Researcher: The target is the ribosomal silencing factor RsfS from Gammaproteobacteria: MQGTQLVEFITEQLEDMKAKDIVVLDVAKLSPMADKIIVCTGTSSRHCRAVANSLLVEAKKAQMPPLGIEGLKEGGWVLLDMNEIIVHVMDQEHRDLFRLEQLWGGDSKHLNN

The starting antibody Fv, numbered sequentially along each chain, is: VH: EVQLVQSGGGLVKPGGSLRLSCAASGITFSNSDLSWVRQAPGKGLEWVSVIYRRGNTYYADSVKGRFTISRDNSKNTLYLQMNSLRAEDTAVYYCARHSFVGLLLKAMAYWGQGTLVTVSS VL: DIQMTQSPSSLSASVGDRVTITCRASQSIGFVLNWYQQKPGKAPKLLIYAANMLESGVPSRFSGSGSETEFTLTISSLHPDDFATYYCQQSYNDSVFTFGQGTKVEIK

Modeller: Every structure and binding outcome here is computed rather than measured.

Researcher: What does the first trial, heavy-chain Arg54→Asn in CDR-H2, do?

Modeller: Predicted binding is weaker. Arg54 lies against target Met33 and Ala34 and forms a salt bridge with Asp35. The variant has no reliable pose, but a short, neutral asparagine cannot supply that charge pairing, which may explain the loss.

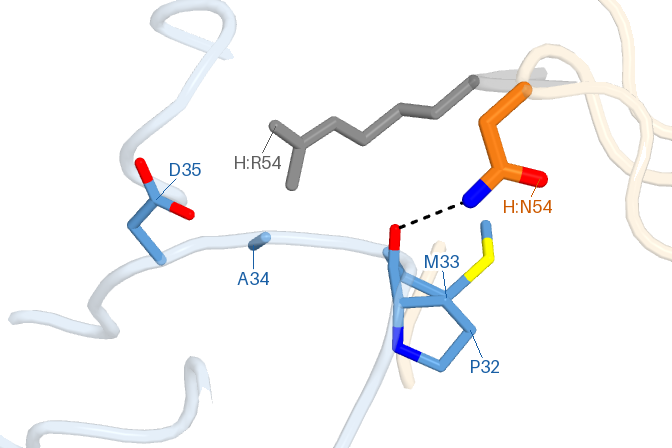
Heavy-chain Arg54→Asn near target Met33 and Asp35, with the old side chain gray, the new one orange and target residues blue. The close-ups each come from a single predicted structure, whose polar contacts are dashed; a bond that most other predictions lack is treated as absent in the text.

Researcher: And heavy-chain Arg53→Lys + light-chain Asn52→Tyr?

Modeller: The pair comes out ahead in the prediction and becomes the current lead. In CDR-H2, lysine keeps the salt bridge to target Asp81 but gives up a hydrogen bond to the Met33 backbone. In CDR-L2, asparagine only grazes target Leu97, whereas tyrosine rests on Leu97 and Phe98. The pose shifts, and light-chain Phe31 reaches target Leu100. Better coverage of this hydrophobic patch plausibly helps, though neither substitution is isolated.

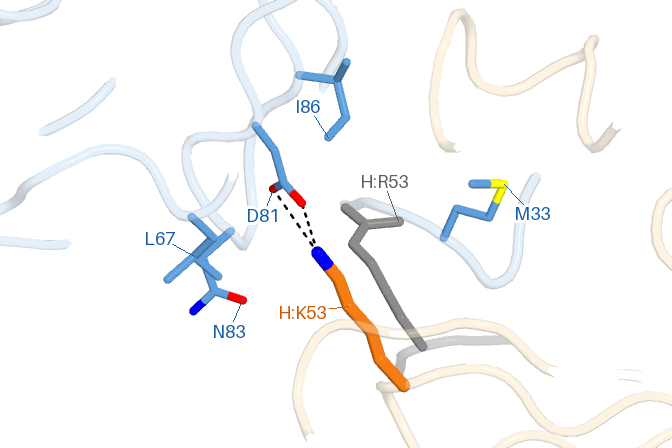
Heavy-chain Arg53→Lys near target Met33 and Asp81.

Researcher: What about heavy-chain Tyr52→Ser, in CDR-H2?

Modeller: That brings a large predicted loss. The tyrosine ring covers target Pro32 and Met33, a nonpolar surface that serine is probably too small and polar to cover. The variant's placement is uncertain.

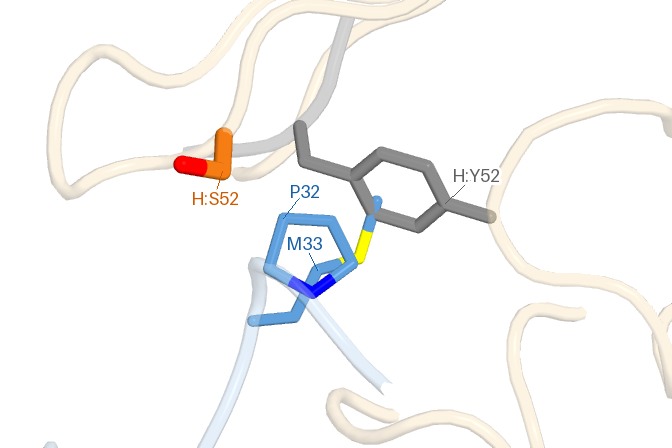
Heavy-chain Tyr52→Ser beside target Pro32 and Met33.

Researcher: How does heavy-chain Tyr58→Lys + light-chain Phe31→Tyr + Asn93→Asp + Ser95→Glu fare?

Modeller: It comes out behind in the prediction, without a dependable pose. In the current lead, heavy-chain Tyr58 in CDR-H2 touches target Pro32, and light-chain Phe31 in CDR-L1 meets target Phe98, Leu100 and Leu103. The other positions, in CDR-L3, make no steady contact. Replacing the Tyr58 ring with a charge could be costly, but any of the four might contribute.

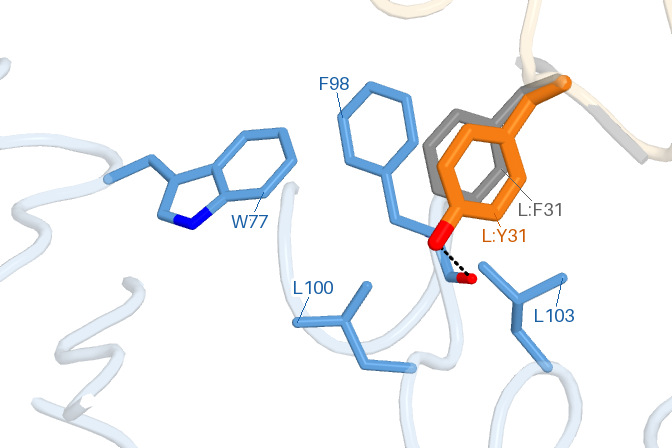
Light-chain Phe31→Tyr near target Phe98, Leu100 and Leu103.

Researcher: Does heavy-chain Val101→Lys, in CDR-H3, make a difference?

Modeller: Predicted binding is essentially unchanged, so valine stays. Both side chains lie against target Glu70. Lysine adds a hydrogen bond through its backbone, but its charge forms no salt bridge, and heavy-chain Phe100 loses contact with target Ile69. These changes may cancel.

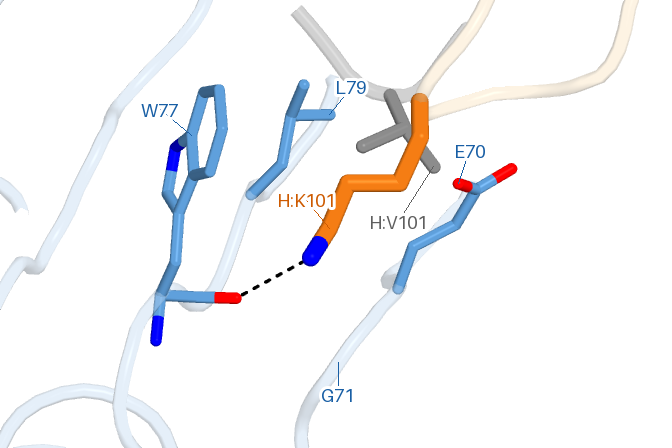
Heavy-chain Val101→Lys beside target Glu70.

Researcher: Next is heavy-chain Arg54→Pro + Lys106→Tyr.

Modeller: The modelled interface deteriorates sharply, and no trustworthy pose emerges. Proline cannot reproduce arginine's salt bridge to target Asp35 and may distort CDR-H2. Lys106 in CDR-H3 normally touches target Met33, so its replacement could also matter.

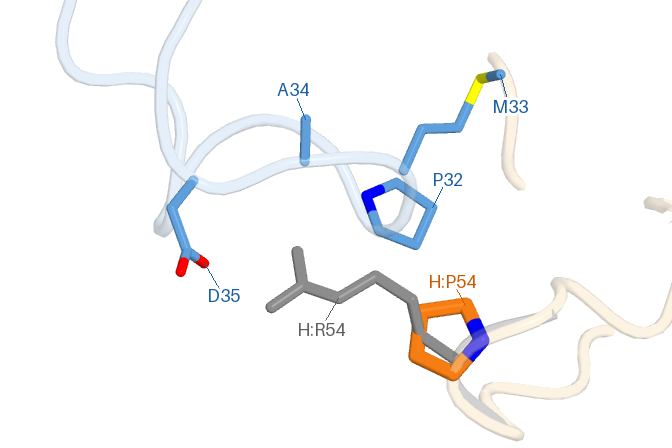
Heavy-chain Arg54→Pro near target Ala34 and Asp35, with the variant laid onto the earlier design's pose.

Researcher: What happens with light-chain Ala50→Val, in CDR-L2?

Modeller: The prediction stays about level, and alanine is retained. Valine keeps alanine's contact with target Phe98 and also reaches Trp77. There seems to be room for a little more bulk, without a clear reward.

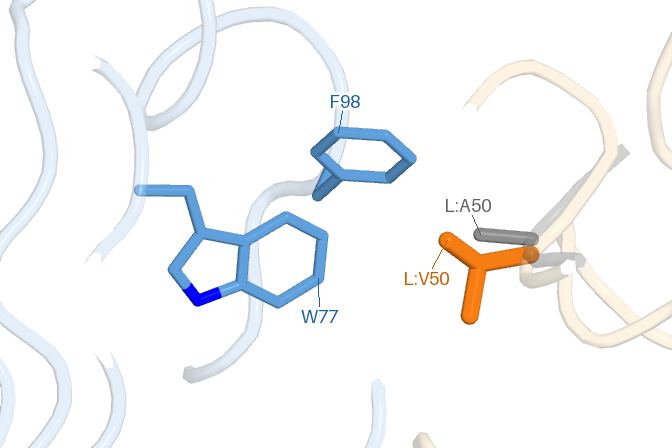
Light-chain Ala50→Val beside target Trp77 and Phe98.

Researcher: And heavy-chain Leu105→Tyr + light-chain Tyr52→Gly?

Modeller: Together they are predicted to destabilize the complex. In CDR-H3, leucine skims target Trp77, and tyrosine only brushes Trp77, Phe98 and Leu100. Glycine gives up the light-chain ring's hold on target Leu97 and Phe98. Heavy-chain Arg54 also loses target Met33, and light-chain Phe31 loses target Leu100. Glancing contacts probably cannot replace a well-seated ring.

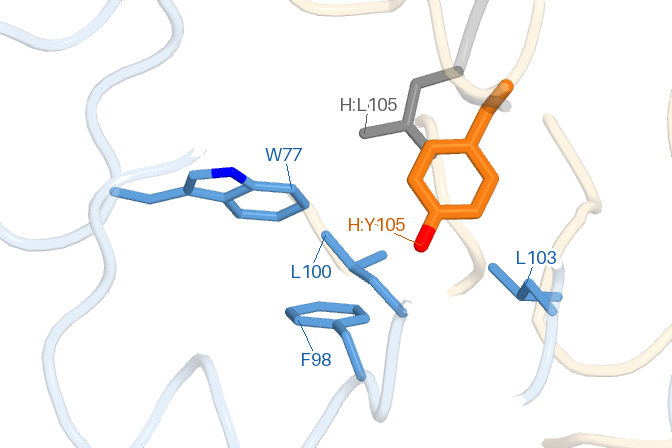
Heavy-chain Leu105→Tyr near target Trp77, Phe98 and Leu100.

Researcher: What of heavy-chain Phe100→Trp + Leu104→Trp + light-chain Tyr92→Asp + Asn93→Val?

Modeller: It is a predicted loss, with no settled pose. In the current lead's CDR-H3, Phe100 lies across target Gly68, Ile69, Glu70, Leu79 and Asp81, while Leu104 meets target Trp104. In CDR-L3, Tyr92 touches target Leu103, and Asn93 has no steady partner. The tryptophans may crowd the interface, or aspartate may suit its nonpolar neighbour poorly.

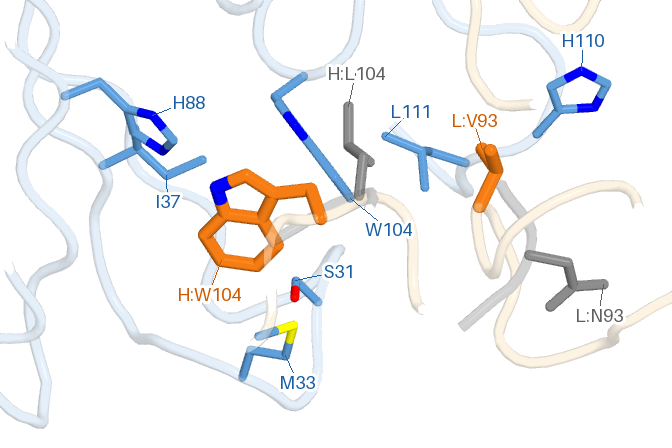
Heavy-chain Leu104→Trp and light-chain Asn93→Val, with target residues including Trp104, His110 and Leu111.

Researcher: How about heavy-chain Tyr58→Phe + Lys106→His?

Modeller: Predicted binding holds roughly steady, and the pair is not kept. Phenylalanine still meets target Pro32 and histidine still meets Met33, although heavy-chain Leu103 loses its Met33 contact. The hydroxyl of Tyr58 appears dispensable here.

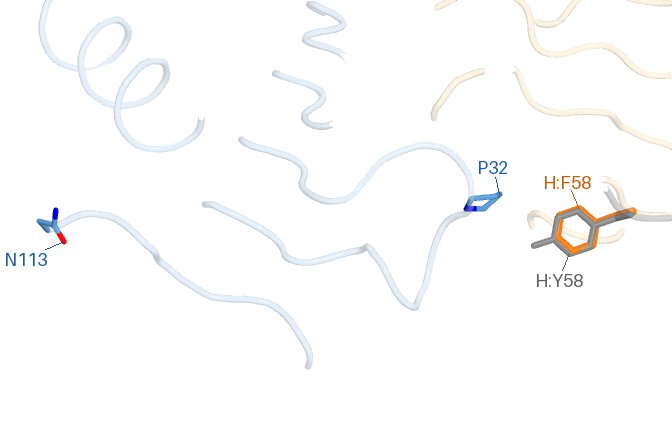
Heavy-chain Tyr58→Phe beside target Pro32.

Researcher: What does light-chain Asp94→Leu, in CDR-L3, do?

Modeller: It gives a large predicted gain and becomes the current lead. Aspartate touches only target Pro32. Leucine fits against Ser31, Pro32 and His110, and its backbone hydrogen-bonds to that of His110. Elsewhere, heavy-chain Tyr58 reaches target Leu111, the heavy-chain Phe100 backbone bonds to target Glu70, and light-chain Asp1 bonds to target Asn112. Replacing an unpaired charge with a nonpolar group probably helps the target's C-terminal tail settle against the antibody.

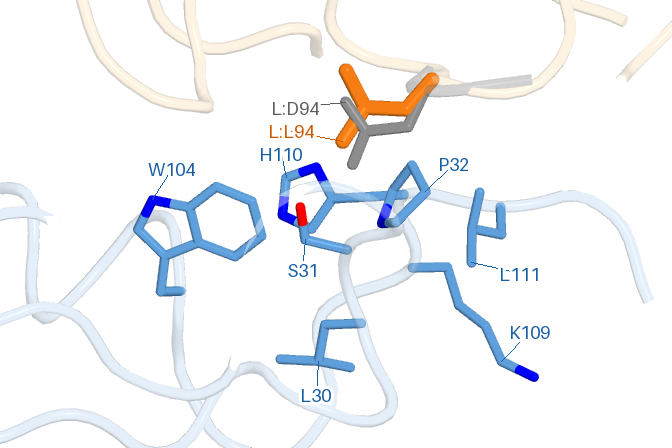
Light-chain Asp94→Leu among target Ser31, Pro32 and His110.

Researcher: And heavy-chain Tyr58→Met?

Modeller: Predicted binding is much weaker. Tyrosine now spans target Pro32 and Leu111, while methionine holds neither steadily. Hydrogen bonds also vanish between heavy-chain Asn31 and target Leu67, heavy-chain Phe100 and target Glu70, and light-chain Asp1 and target Asn112. Since phenylalanine is tolerated earlier, the position seems to need a flat, rigid ring more than hydrophobicity alone.

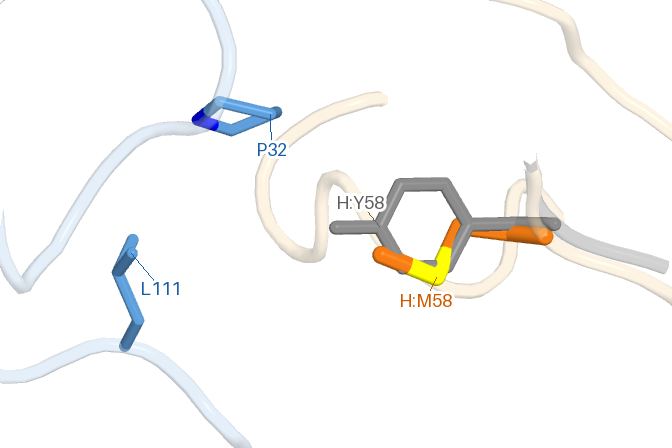
Heavy-chain Tyr58→Met near target Pro32 and Leu111.

Researcher: What about heavy-chain Tyr58→Arg + Leu103→Pro + light-chain Tyr92→Phe + Leu94→Arg?

Modeller: That falls far behind in the prediction, and its pose is unreliable. In the current lead, heavy-chain Leu103 in CDR-H3 nestles among target Met33, Ala34, Ile37, Ile86 and Trp104, and light-chain Tyr92 meets target Leu103 and His110. Proline may reshape the loop, while both arginines put charge where nonpolar surfaces meet target Pro32. The causes cannot be separated.

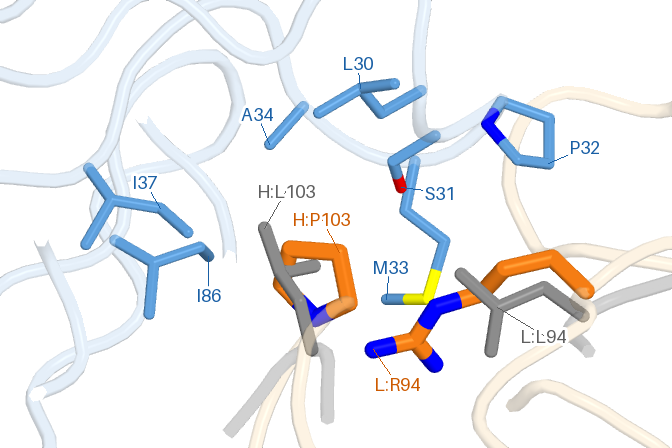
Heavy-chain Leu103→Pro and light-chain Leu94→Arg near target Pro32, Met33 and Ile37.

Researcher: How does heavy-chain Leu103→Glu + Leu104→Met + light-chain Gly30→Phe + Phe31→Tyr do?

Modeller: The modelled interface improves, making this the current lead. In CDR-L1, Phe30 reaches target Arg99, Gln102 and Leu103, where glycine makes no steady contact. Tyr31 stays on target Phe98 and hydrogen-bonds to its backbone, though it leaves Leu100 and Leu103. Light-chain framework Glu68 gains a salt bridge with target Arg99.

CDR-H3 gives up contacts. Glu103 keeps only target Met33, and Met104 keeps target Trp104 while losing Leu100 and Leu103. Heavy-chain Phe100 loses its hydrogen bond to target Glu70, and light-chain Met53 leaves target His94. The light-chain gains may outweigh these losses, but no substitution earns individual credit, and Tyr31 also appears in an earlier losing combination.

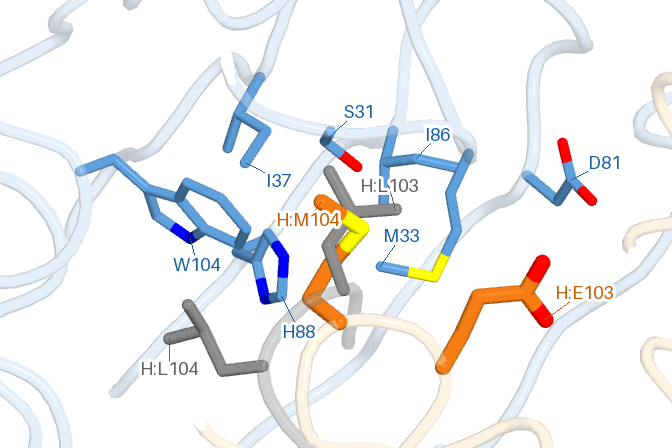
Heavy-chain Leu103→Glu + Leu104→Met near target Met33, Ile37 and Trp104, with the old binder laid onto the new pose.

Researcher: And heavy-chain Arg54→Trp + light-chain Leu94→Val?

Modeller: The pair is predicted to destabilize the complex greatly. Tryptophan touches target Met33 and Asn83 and hydrogen-bonds to the Met33 backbone, but the Asp35 salt bridge is gone. Valine keeps target Pro32 and His110, including the backbone bond, and trades Ser31 and Met33 for Leu111, which light-chain Ser95 loses. The missing salt bridge would fit the other Arg54 results, though the shorter valine may contribute.

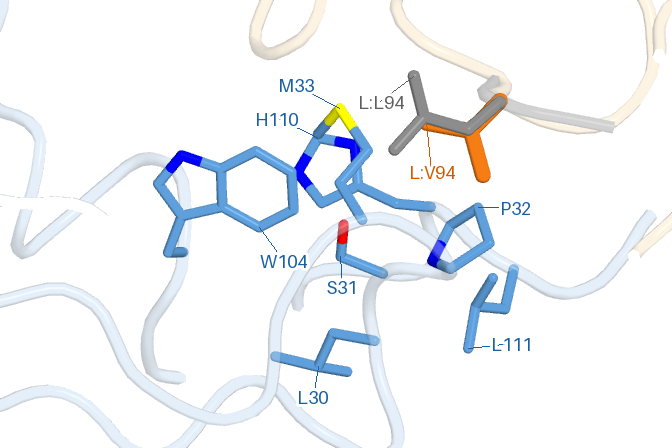
Light-chain Leu94→Val near target Pro32, His110 and Leu111.

Researcher: Which design is best overall?

Modeller: The one carrying heavy-chain Arg53→Lys + Leu103→Glu + Leu104→Met and light-chain Gly30→Phe + Phe31→Tyr + Asn52→Tyr + Asp94→Leu. Its interface is confidently modelled, and its predicted binding is far stronger than the starting design's.

Its sequence is: VH: EVQLVQSGGGLVKPGGSLRLSCAASGITFSNSDLSWVRQAPGKGLEWVSVIYKRGNTYYADSVKGRFTISRDNSKNTLYLQMNSLRAEDTAVYYCARHSFVGEMLKAMAYWGQGTLVTVSS VL: DIQMTQSPSSLSASVGDRVTITCRASQSIFYVLNWYQQKPGKAPKLLIYAAYMLESGVPSRFSGSGSETEFTLTISSLHPDDFATYYCQQSYNLSVFTFGQGTKVEIK

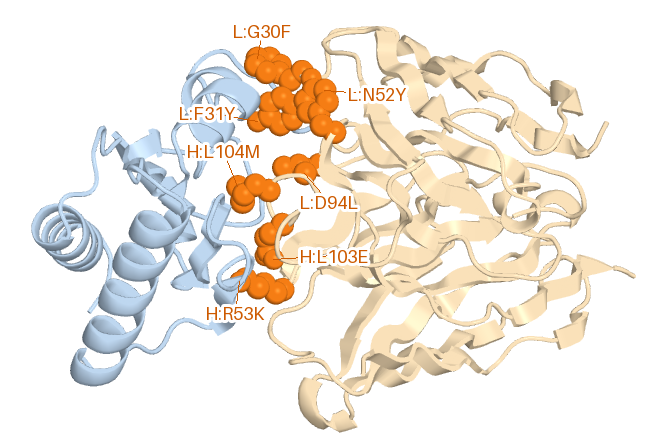
The final complex, with the target pale blue, the binder pale orange and side chains that differ from the start as orange spheres.

Researcher: What does this target want from a binder?

Modeller: The predictions favor nonpolar cover around target Pro32 and Met33, with aromatic rings at heavy-chain 52 and 58 and leucine at light-chain 94, which also engages the tail at target His110. Alongside, they favor positive partners for target Asp35 and Asp81: arginine at heavy-chain 54, and lysine or arginine at 53. Heavy-chain Phe100 covers the target strands around Glu70 and Leu79 in every lead.

Target Leu97 through Leu103 appears to suit aromatics at light-chain 30, 31 and 52, with light-chain Glu68 pairing with target Arg99, though that evidence comes from combined substitutions. Extra bulk at light-chain 50 or charge at heavy-chain 101 brings no clear predicted benefit. The predictions argue against removing the rings beside target Pro32, placing a charge at light-chain 94, or giving up the salt bridge to target Asp35.